# SUKH-3 domain-containing protein: minibinder design notes

Target, the SUKH-3 domain-containing protein: MYIKKLSREKQYLAFLQMAGWYEERKVDVSDYQTEAYNRYIKLTTKALNFIEEFTGLEPYIQFTYKDAGDEIFYDFDFNLNVEEASKCYSTKDYHAISKFAKEKCLCLGTLGYYYPGVLAISETGRLYLKHDYNDFVKEFLSMTEIIASELKTCDDLTAIRVAK

Starting minibinder: SNENLDQTAFFREARDLFKKYGVSHDKAMQFHVAFQKLKKRNPNFAFSEALALVSAITDDEKLKEEFKEIAKKFGIR

Co-folded model of the target and the binder:
């Protein structure tokens, strides 16, 4: 899918749509509810609505970006499923999120471009992203803000597709 | 080094190797970009050319040995 002529906001929307997102998306999240229950995490409606909208996407979206005149491809990770999320709880990145948030957080999986970060959501619906190469936790209100932050250095996006 | 290289799977394994050895995000991306340019210019590149790209981002000999095993797995000679 060619995206070069789209506005940045429309490019981010195209990433989500390519990964299987659609307006009013609502998927089964019973596995996440079980995970939260077992970890004594009580999710608000706001947090549950986010999980229902954004989990279970295609795990890898390949995008092309012009880097010094050469067209280079990268993978963007949308690896947001309970299996990936369950692996995140033992990581230093999750512990950093937990310490920063000062409230219980449910891991959602990994997200981002190249060295993906741990994505977690608090009981009240606050979103936290931590990469292993950073010593800080990023906080967000929406998936669009997360994608914008992760792609901010990729100014010349040209195309996207589902990666194999 | 052939036209049938599964670049997506290769890059994921190379990425995971670099993370294991603490290679910085920026240096791992330098390899990622440089490898794609190498393959584009010379689809029949030699293993020594790929290893040179790894050597440009690390001095770790254990990492280089594990990279050789990944390269063998994906048919890079």
């Amino acid at each position: 899918m060619y995206i070069k002529k789209l506005s940045r906001e429309k490019q981010y929307l195209a990433f989500l749509q390519m990964a299987g997102w659609y307006e009013e998306r609502k998927v089964d999240v019973s596995d996440y509810q079980t995970e939260a229950y077992n970890r004594y995490i009580k999710l608000t409606t706001k947090a549950l609505n986010f999980i229902e909208e954004f989990t279970g996407l295609e795990p890898y979206i390949q995008f092309t970006y012009k880097d010094a005149g050469d067209e280079i491809f990268y993978d963007f990770d949308f690896n947001l499923n309970v299996e990936e999320a369950s692996k995140c709880y033992s990581t230093k990145d999750y512990h950093a999120i937990s310490k920063f948030a000062k409230e219980k957080c449910l891991c959602l999986g990994t997200l981002g471009y190249y060295y993906p970060g741990v994505l977690a959501i608090s009981e009240t619906g606050r979103l936290y992203l931590k990469h292993d190469y950073n010593d800080f936790v990023k906080e967000f209100l929406s998936m669009t803000e997360i994608i914008a932050s992760e792609l901010k250095t990729c100014d010349d996006l040209t195309a996207i597709r589902v990666a194999k | 080094s052939n036209e049938n290289l599964d670049q997506t799977a290769f890059f994921r394994e190379a990425r995971d190797l670099f993370k294991k050895y603490g290679v910085s995000h920026d240096k791992a991306m330098q390899f990622h970009v440089a490898f794609q340019k190498l393959k584009k210019r010379n689809p029949n590149f030699a293993f020594s050319e790929a290893l040179a790209l790894v050597s440009a981002i690390t001095d770790d000999e254990k990492l280089k040995e594990e990279f050789k095993e990944i390269a063998k797995k994906f048919g890079i000679r």

Every structure and every effect on binding described here was computed, not measured, and experiments might show something different.

## Helices 1 and 2 across F73, Y74 and the Y114 loop

The first round made one edit to the starting design, H32Q, in the middle of binder helix 2. Against the target, the H32Q form was predicted to perform worse than the parent, the best design so far, so H32 stayed. H32 lay against the target's Y74 and Y114, and its side chain hydrogen-bonded to the backbone of F73. Q32 was modelled with all of those contacts intact, so the contact list doesn't explain the drop. One inference is that the histidine ring suits the two tyrosines better than a chain with no ring.

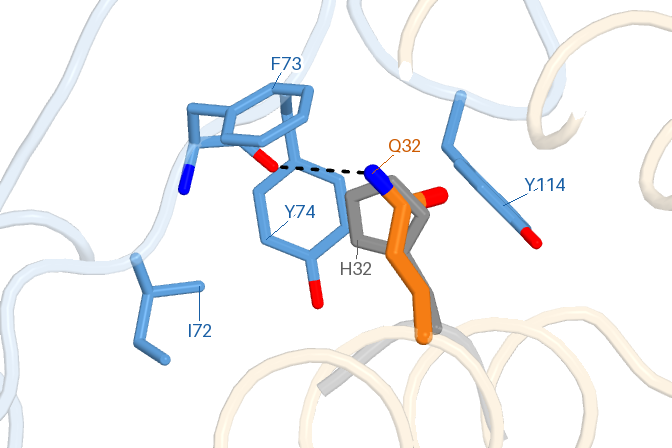
H32Q with target residues I72, F73, Y74 and Y114; the old side chain is gray, the new one orange and the target blue. Here and below, any dashes link polar atoms that lie close in one sampled model; the discussion ignores those that don't recur across predictions.

The next round's edit was K19R, near the end of helix 1. Per the model, K19R probably left recognition of the target intact, and the parent was kept. K19 packed on the target's Y115, formed a salt bridge with D132, and hydrogen-bonded to Y115 through its own backbone. R19 kept all of this and added contact with P116, including a side-chain hydrogen bond to that residue's backbone. The extra contact brought no predicted gain. Lysine and arginine are both long and positively charged, which probably explains why they were interchangeable beside D132.

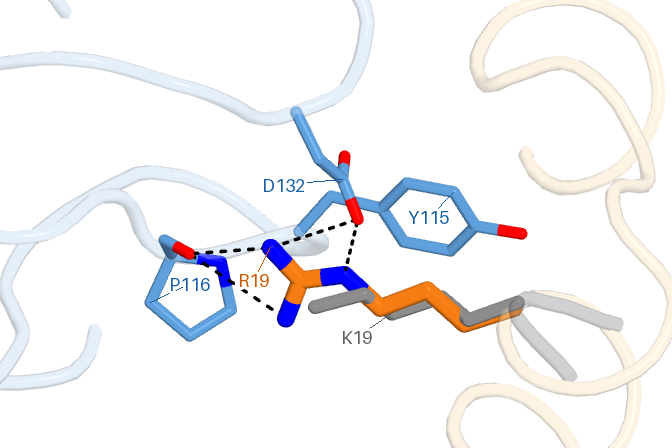
K19R with target residues Y115, P116 and D132.

Round three was Q36I, one turn along helix 2 from H32. Q36I was predicted to make binding weaker, and Q36 was retained. Q36 rested on the target's I72 and F73, and its side chain hydrogen-bonded to the backbone of F73. I36 still touched both residues but lost the hydrogen bond. Two contacts also disappeared elsewhere: the salt bridge from K19 to D132 and the packing of M29 on Y74. The likely reason for the drop is that isoleucine has no polar group with which to replace glutamine's bond.

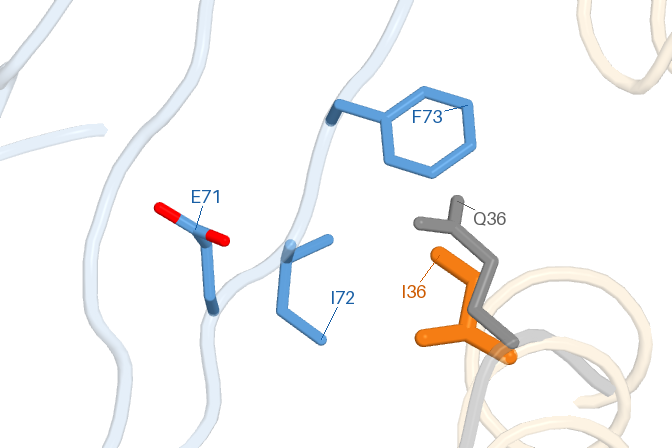
Q36I with target residues E71, I72 and F73.

Round four combined three edits, F11L + R15K + M29Q. Against the target, the F11L + R15K + M29Q form was predicted to perform better than the parent, and it became the new parent. On helix 1, L11 packed on F73 just as F11 had. K15 kept R15's contact with Y114 and Y115 but gave up its salt bridge with D77. On helix 2, M29 had packed on Y74, Y113 and Y114; Q29 stayed on Y74 and Y114 and gained a hydrogen bond to Y74. The salt bridge from K19 to D132 was lost. That new polar contact with Y74 may have helped, but the three edits were never separated, so none can be given the credit.

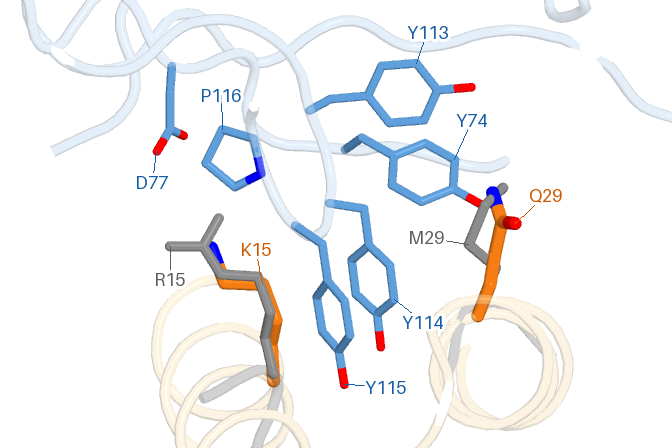
R15K and M29Q with target residues Y74, D77, Y113, Y114, Y115 and P116.

## Helix 2 over I72 and F73

The next edit, on the new parent, was Q36M. Per the model, Q36M probably impaired recognition of the target severely, and the parent stood. M36 covered I72 and F73 as Q36 had, but without the side-chain hydrogen bond to the backbone of F73. Nearby, K37 lost its contact with I72, and R41 lost its salt bridge with D70. The Q29 backbone gained a hydrogen bond to Y114. As with isoleucine, the probable problem is a nonpolar side chain where a polar one had been bonding.

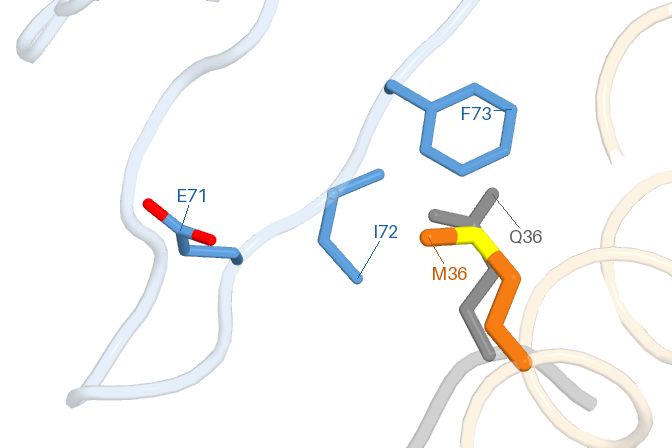
Q36M with target residues E71, I72 and F73.

Round six returned to position 32 with H32R. H32R was predicted to make binding much weaker, and it was not carried forward. R32 kept H32's listed contacts: the side-chain hydrogen bond to the backbone of F73 and the packing on Y74 and Y114. The changes were further along the helix, where K37 came off I72 and R41 lost its salt bridge with D70. Arginine, like glutamine, lacks an aromatic ring to set against the tyrosines, which may be part of the reason. The contacts don't account for the size of the drop.

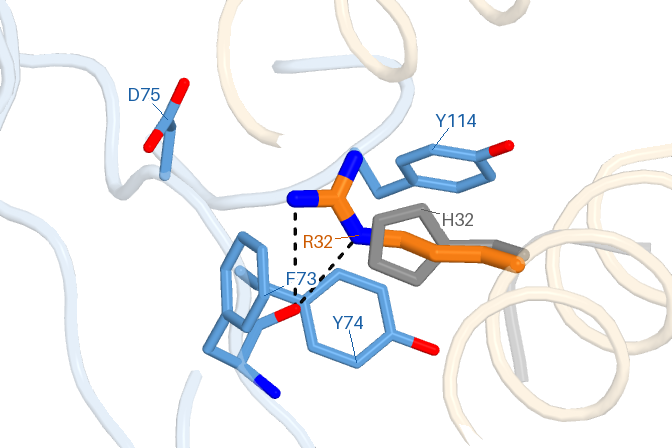
H32R with target residues F73, Y74, D75 and Y114.

In round seven, three edits went in together: T8P + Q29E + Q36S. Against the target, the T8P + Q29E + Q36S form was predicted to perform far worse than the parent, which remained in place. T8, on helix 1, had hydrogen-bonded to the target's Q62; P8 only packed on it. E29 kept Q29's hydrogen bond to Y74 and its contact with Y74 and Y114. S36 lost the bond to F73 and was left with a slight touch on I72, while V33 no longer packed on I72. Serine is probably too short to do glutamine's work here, though the round can't show how much each edit cost.

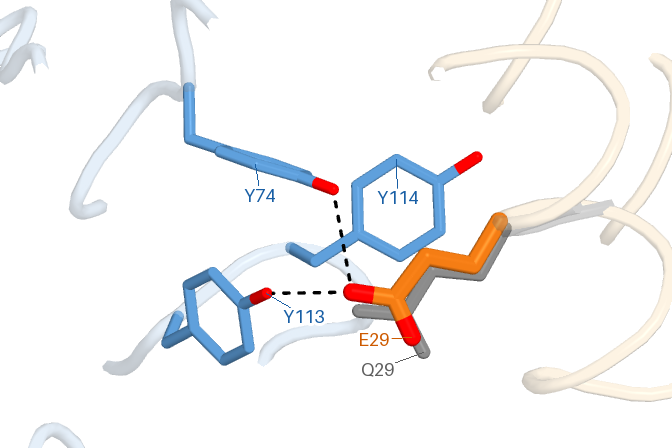
Q29E with target residues Y74, Y113 and Y114.

Round eight was T8F + Q36L + R41N. Per the model, T8F + Q36L + R41N probably impaired recognition of the target, and the parent was unchanged. F8 gave up the hydrogen bond to Q62 but spread over Q62, F73 and R161. L36 held on to I72 and F73 without the hydrogen bond to F73's backbone. R41 had formed a salt bridge with D70, whereas N41 made no steady contact. K15 gained a hydrogen bond to the backbone of Y114, and K37 lost its packing on I72. Uncharged asparagine can't form a salt bridge, which may have contributed, but the effects of the three edits remain mixed.

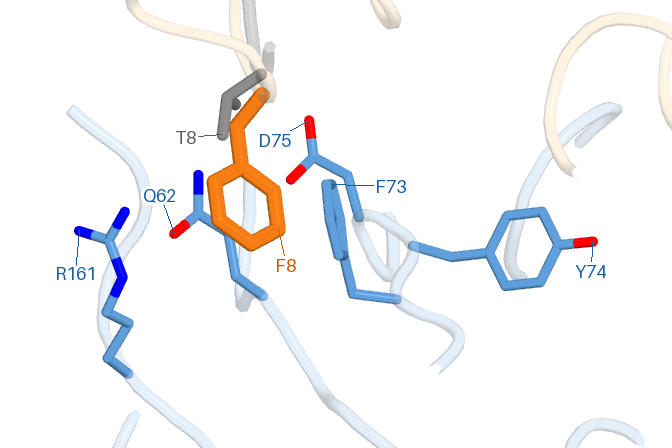
T8F with target residues Q62, F73, Y74, D75 and R161.

## From the D67 and D70 patch back to helix 1

The following round made one edit, K37R, on helix 2. K37R was predicted to make binding stronger, and R37 was carried forward in a new parent. K37 already formed salt bridges with D67 and D70 and packed on D70 and I72. R37 kept both salt bridges and the contact with D70, gave up I72, and added a side-chain hydrogen bond to the backbone of D67. Arginine can make several hydrogen bonds while staying positively charged, which probably suits this acidic patch.

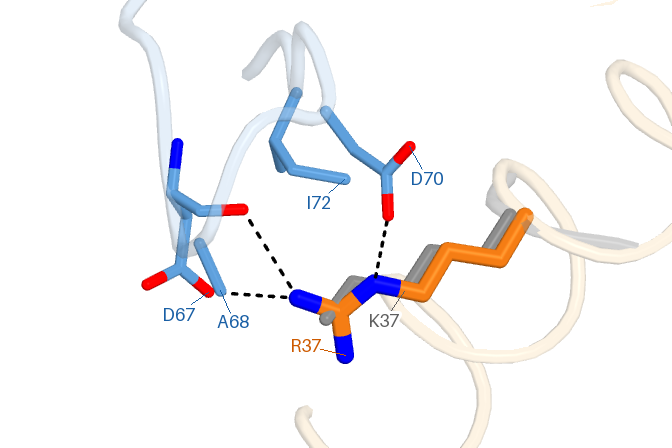
K37R with target residues D67, A68, D70 and I72.

Round ten combined K15R + K19G + A28I, all facing the tyrosine loop. Against the target, the K15R + K19G + A28I form was predicted to perform worse than the parent, so none of the three was kept. R15 gained a side-chain hydrogen bond to the backbone of Y114 but lost contact with Y115. G19 had no steady contact, where K19 had packed on Y115. I28 kept A28's backbone hydrogen bond to Y114 but not its packing on Y114 and Y115. V23's backbone bond to Y115 and H25's contact with Y114 also went. Glycine has no side chain to offer Y115, a plausible part of the cost, but the edits can't be told apart.

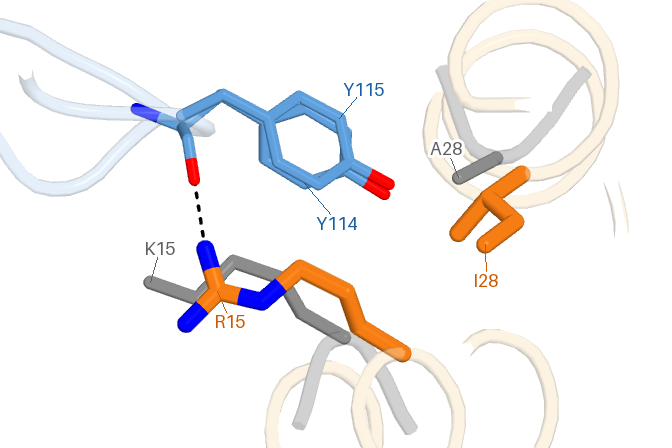
K15R and A28I with target residues Y114 and Y115.

Position 36 came up again with Q36D. Per the model, Q36D probably impaired recognition of the target badly, and the parent held. Q36 still packed on I72 and F73 and hydrogen-bonded to F73's backbone. D36 could not be placed with confidence, so its contacts are unknown. A negative charge is probably a poor fit beside these two nonpolar residues.

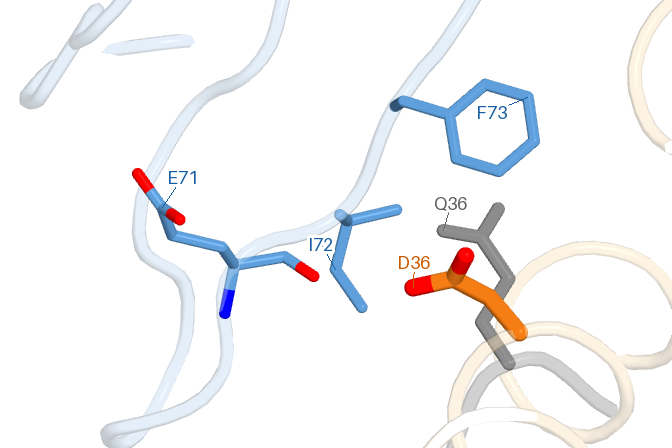
Q36D with target residues E71, I72 and F73.

R12M came next, on helix 1. R12M was predicted to make binding much weaker, and R12 was kept. R12 formed a salt bridge with the target's D75, and its side chain hydrogen-bonded to the backbone of K164. M12 packed on Y60 and D75 but made neither polar contact, and T8 lost a hydrogen bond to R161. Methionine carries no charge to pair with D75, which is the likeliest reason.

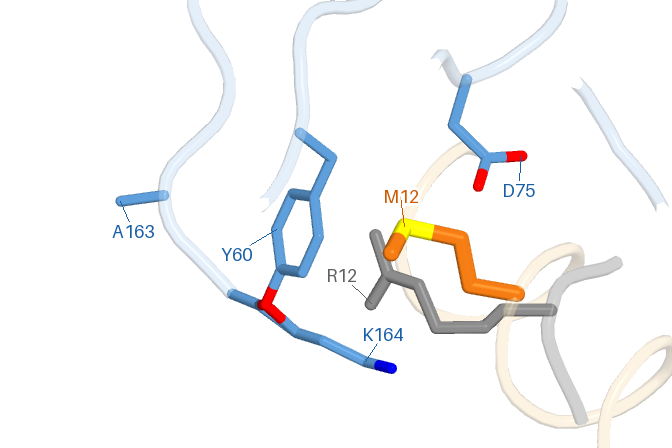
R12M with target residues Y60, D75, A163 and K164.

Round thirteen was K40Y, towards the end of helix 2. Against the target, the K40Y form was predicted to perform on a par with the parent, and the edit was not adopted. K40 only grazed G69, D70 and E71, while Y40 lay more fully on D70 and E71. K15 gained a hydrogen bond to the backbone of Y114, and H25 lost its contact with that residue. The broader contact may have offset the loss of a positive charge near two acids.

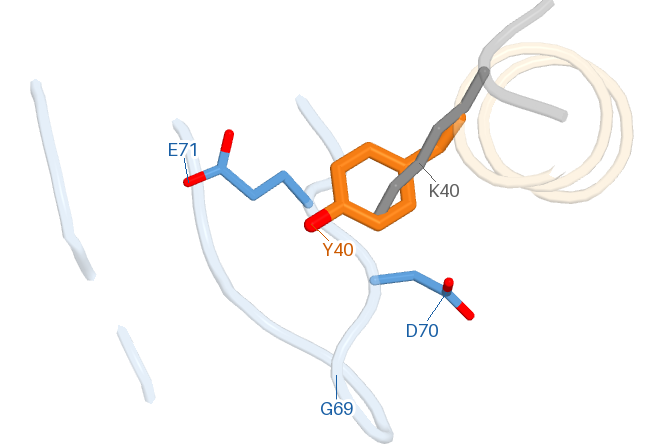
K40Y with target residues G69, D70 and E71.

The next edit was L11W, on helix 1. Per the model, L11W probably impaired recognition of the target heavily, and L11 stayed. W11 packed on F73, as L11 had. R12 gained contact with Y60, and T8 lost its hydrogen bond to R161. Tryptophan is much larger than leucine and may simply be too bulky here, though the contacts show little that would explain so large a drop.

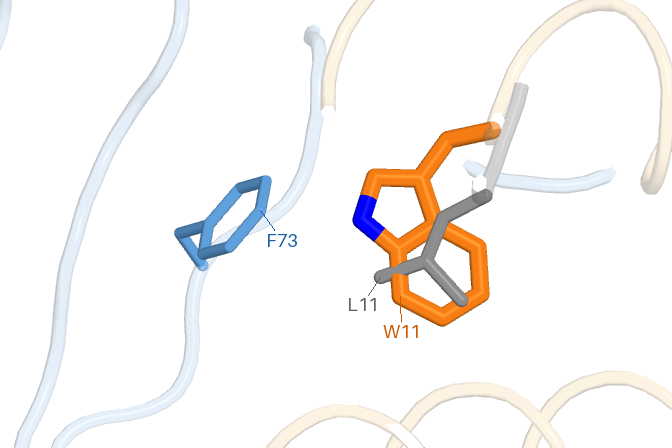
L11W with target residue F73.

## The helix 2 ends and the turn before it

Another combined round followed: S24A + Q36L + K40H. S24A + Q36L + K40H was predicted to make binding weaker, and the parent remained. In the loop before helix 2, A24 brushed Y115 as lightly as S24 had. L36 kept its packing on I72 and F73 but lost the hydrogen bond to F73's backbone. H40 touched G69 and D70 lightly and no longer reached E71. The missing bond at 36 is the clearest loss, and probably mattered, but the round doesn't isolate it.

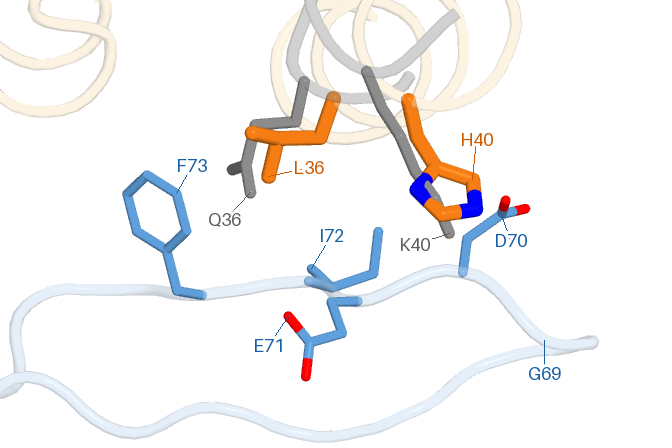
Q36L and K40H with target residues G69, D70, E71, I72 and F73.

A28G was the next edit, near the start of helix 2. Against the target, the A28G form was predicted to perform better than the parent, and it took over as parent. A28 packed on Y114 and Y115 and hydrogen-bonded to Y114 through its backbone. G28 kept the backbone bond and lost the packing, so the contacts alone don't explain a gain. The smaller residue may leave the tyrosines more room.

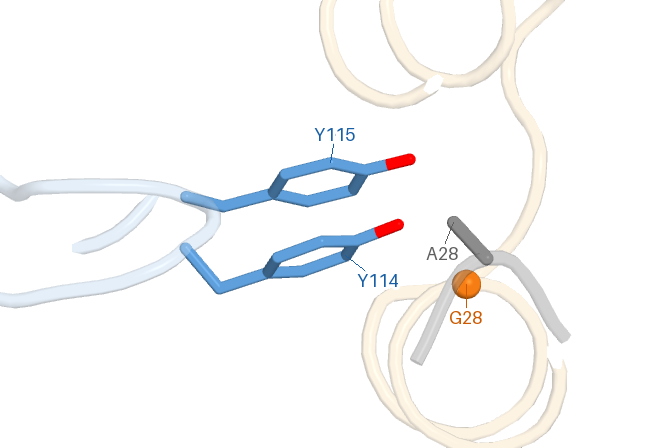
A28G with target residues Y114 and Y115.

S24T then changed the loop before helix 2. Per the model, S24T probably left recognition of the target intact, and S24 was kept. Both S24 and T24 did no more than graze Y115. With so little contact to alter, a small change of side chain probably had little to act on.

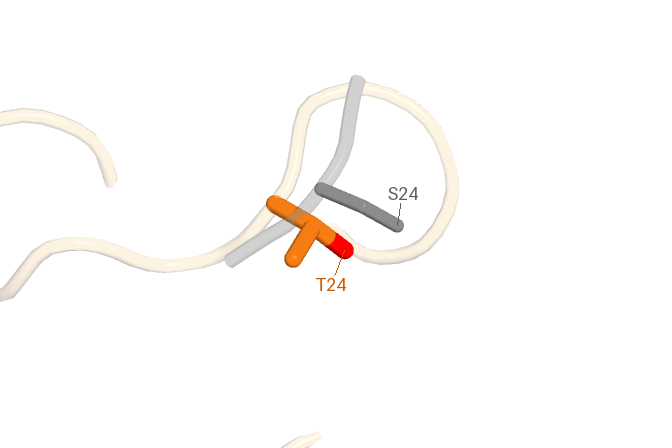
S24T, with no target residue close enough to be drawn.

## The resulting design

The best design overall was the parent left after S24T. It differs from the start by F11L, R15K, A28G, M29Q and K37R, and was predicted to bind far better.

Final design: SNENLDQTAFLREAKDLFKKYGVSHDKGQQFHVAFQRLKKRNPNFAFSEALALVSAITDDEKLKEEFKEIAKKFGIR

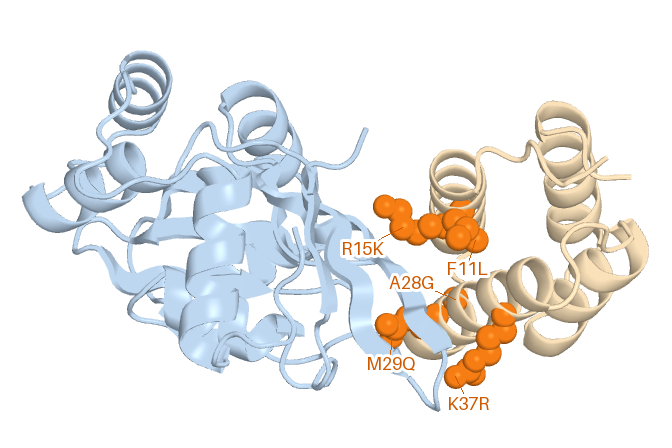
The whole final complex, with the target pale blue, the binder pale orange, and the side chains that differ from the start shown as orange spheres.

## What this target wants from a binder

The predictions favor a glutamine at binder position 36, able to pack on I72 and F73 while hydrogen-bonding to F73's backbone. Isoleucine, methionine and aspartate each lost out alone, and leucine and serine did so in combined rounds. Position 32 favors histidine against Y74 and Y114; glutamine and arginine were both worse.

Charge matters at the edges. Position 12 wants arginine for D75, and position 37 favors arginine over lysine for D67 and D70. R41 also pairs with D70, but its loss was tested only alongside other edits.

Near Y114 and Y115, position 28 favors glycine over alanine, while isoleucine appeared only in a losing combination. Position 19 accepts lysine or arginine. At position 11, leucine serves against F73 and tryptophan should be avoided. Glutamine at 29 and lysine at 15 arrived in a winning combination, so their separate value is unproven. Positions 24 and 40 look tolerant, since S24T and K40Y changed little.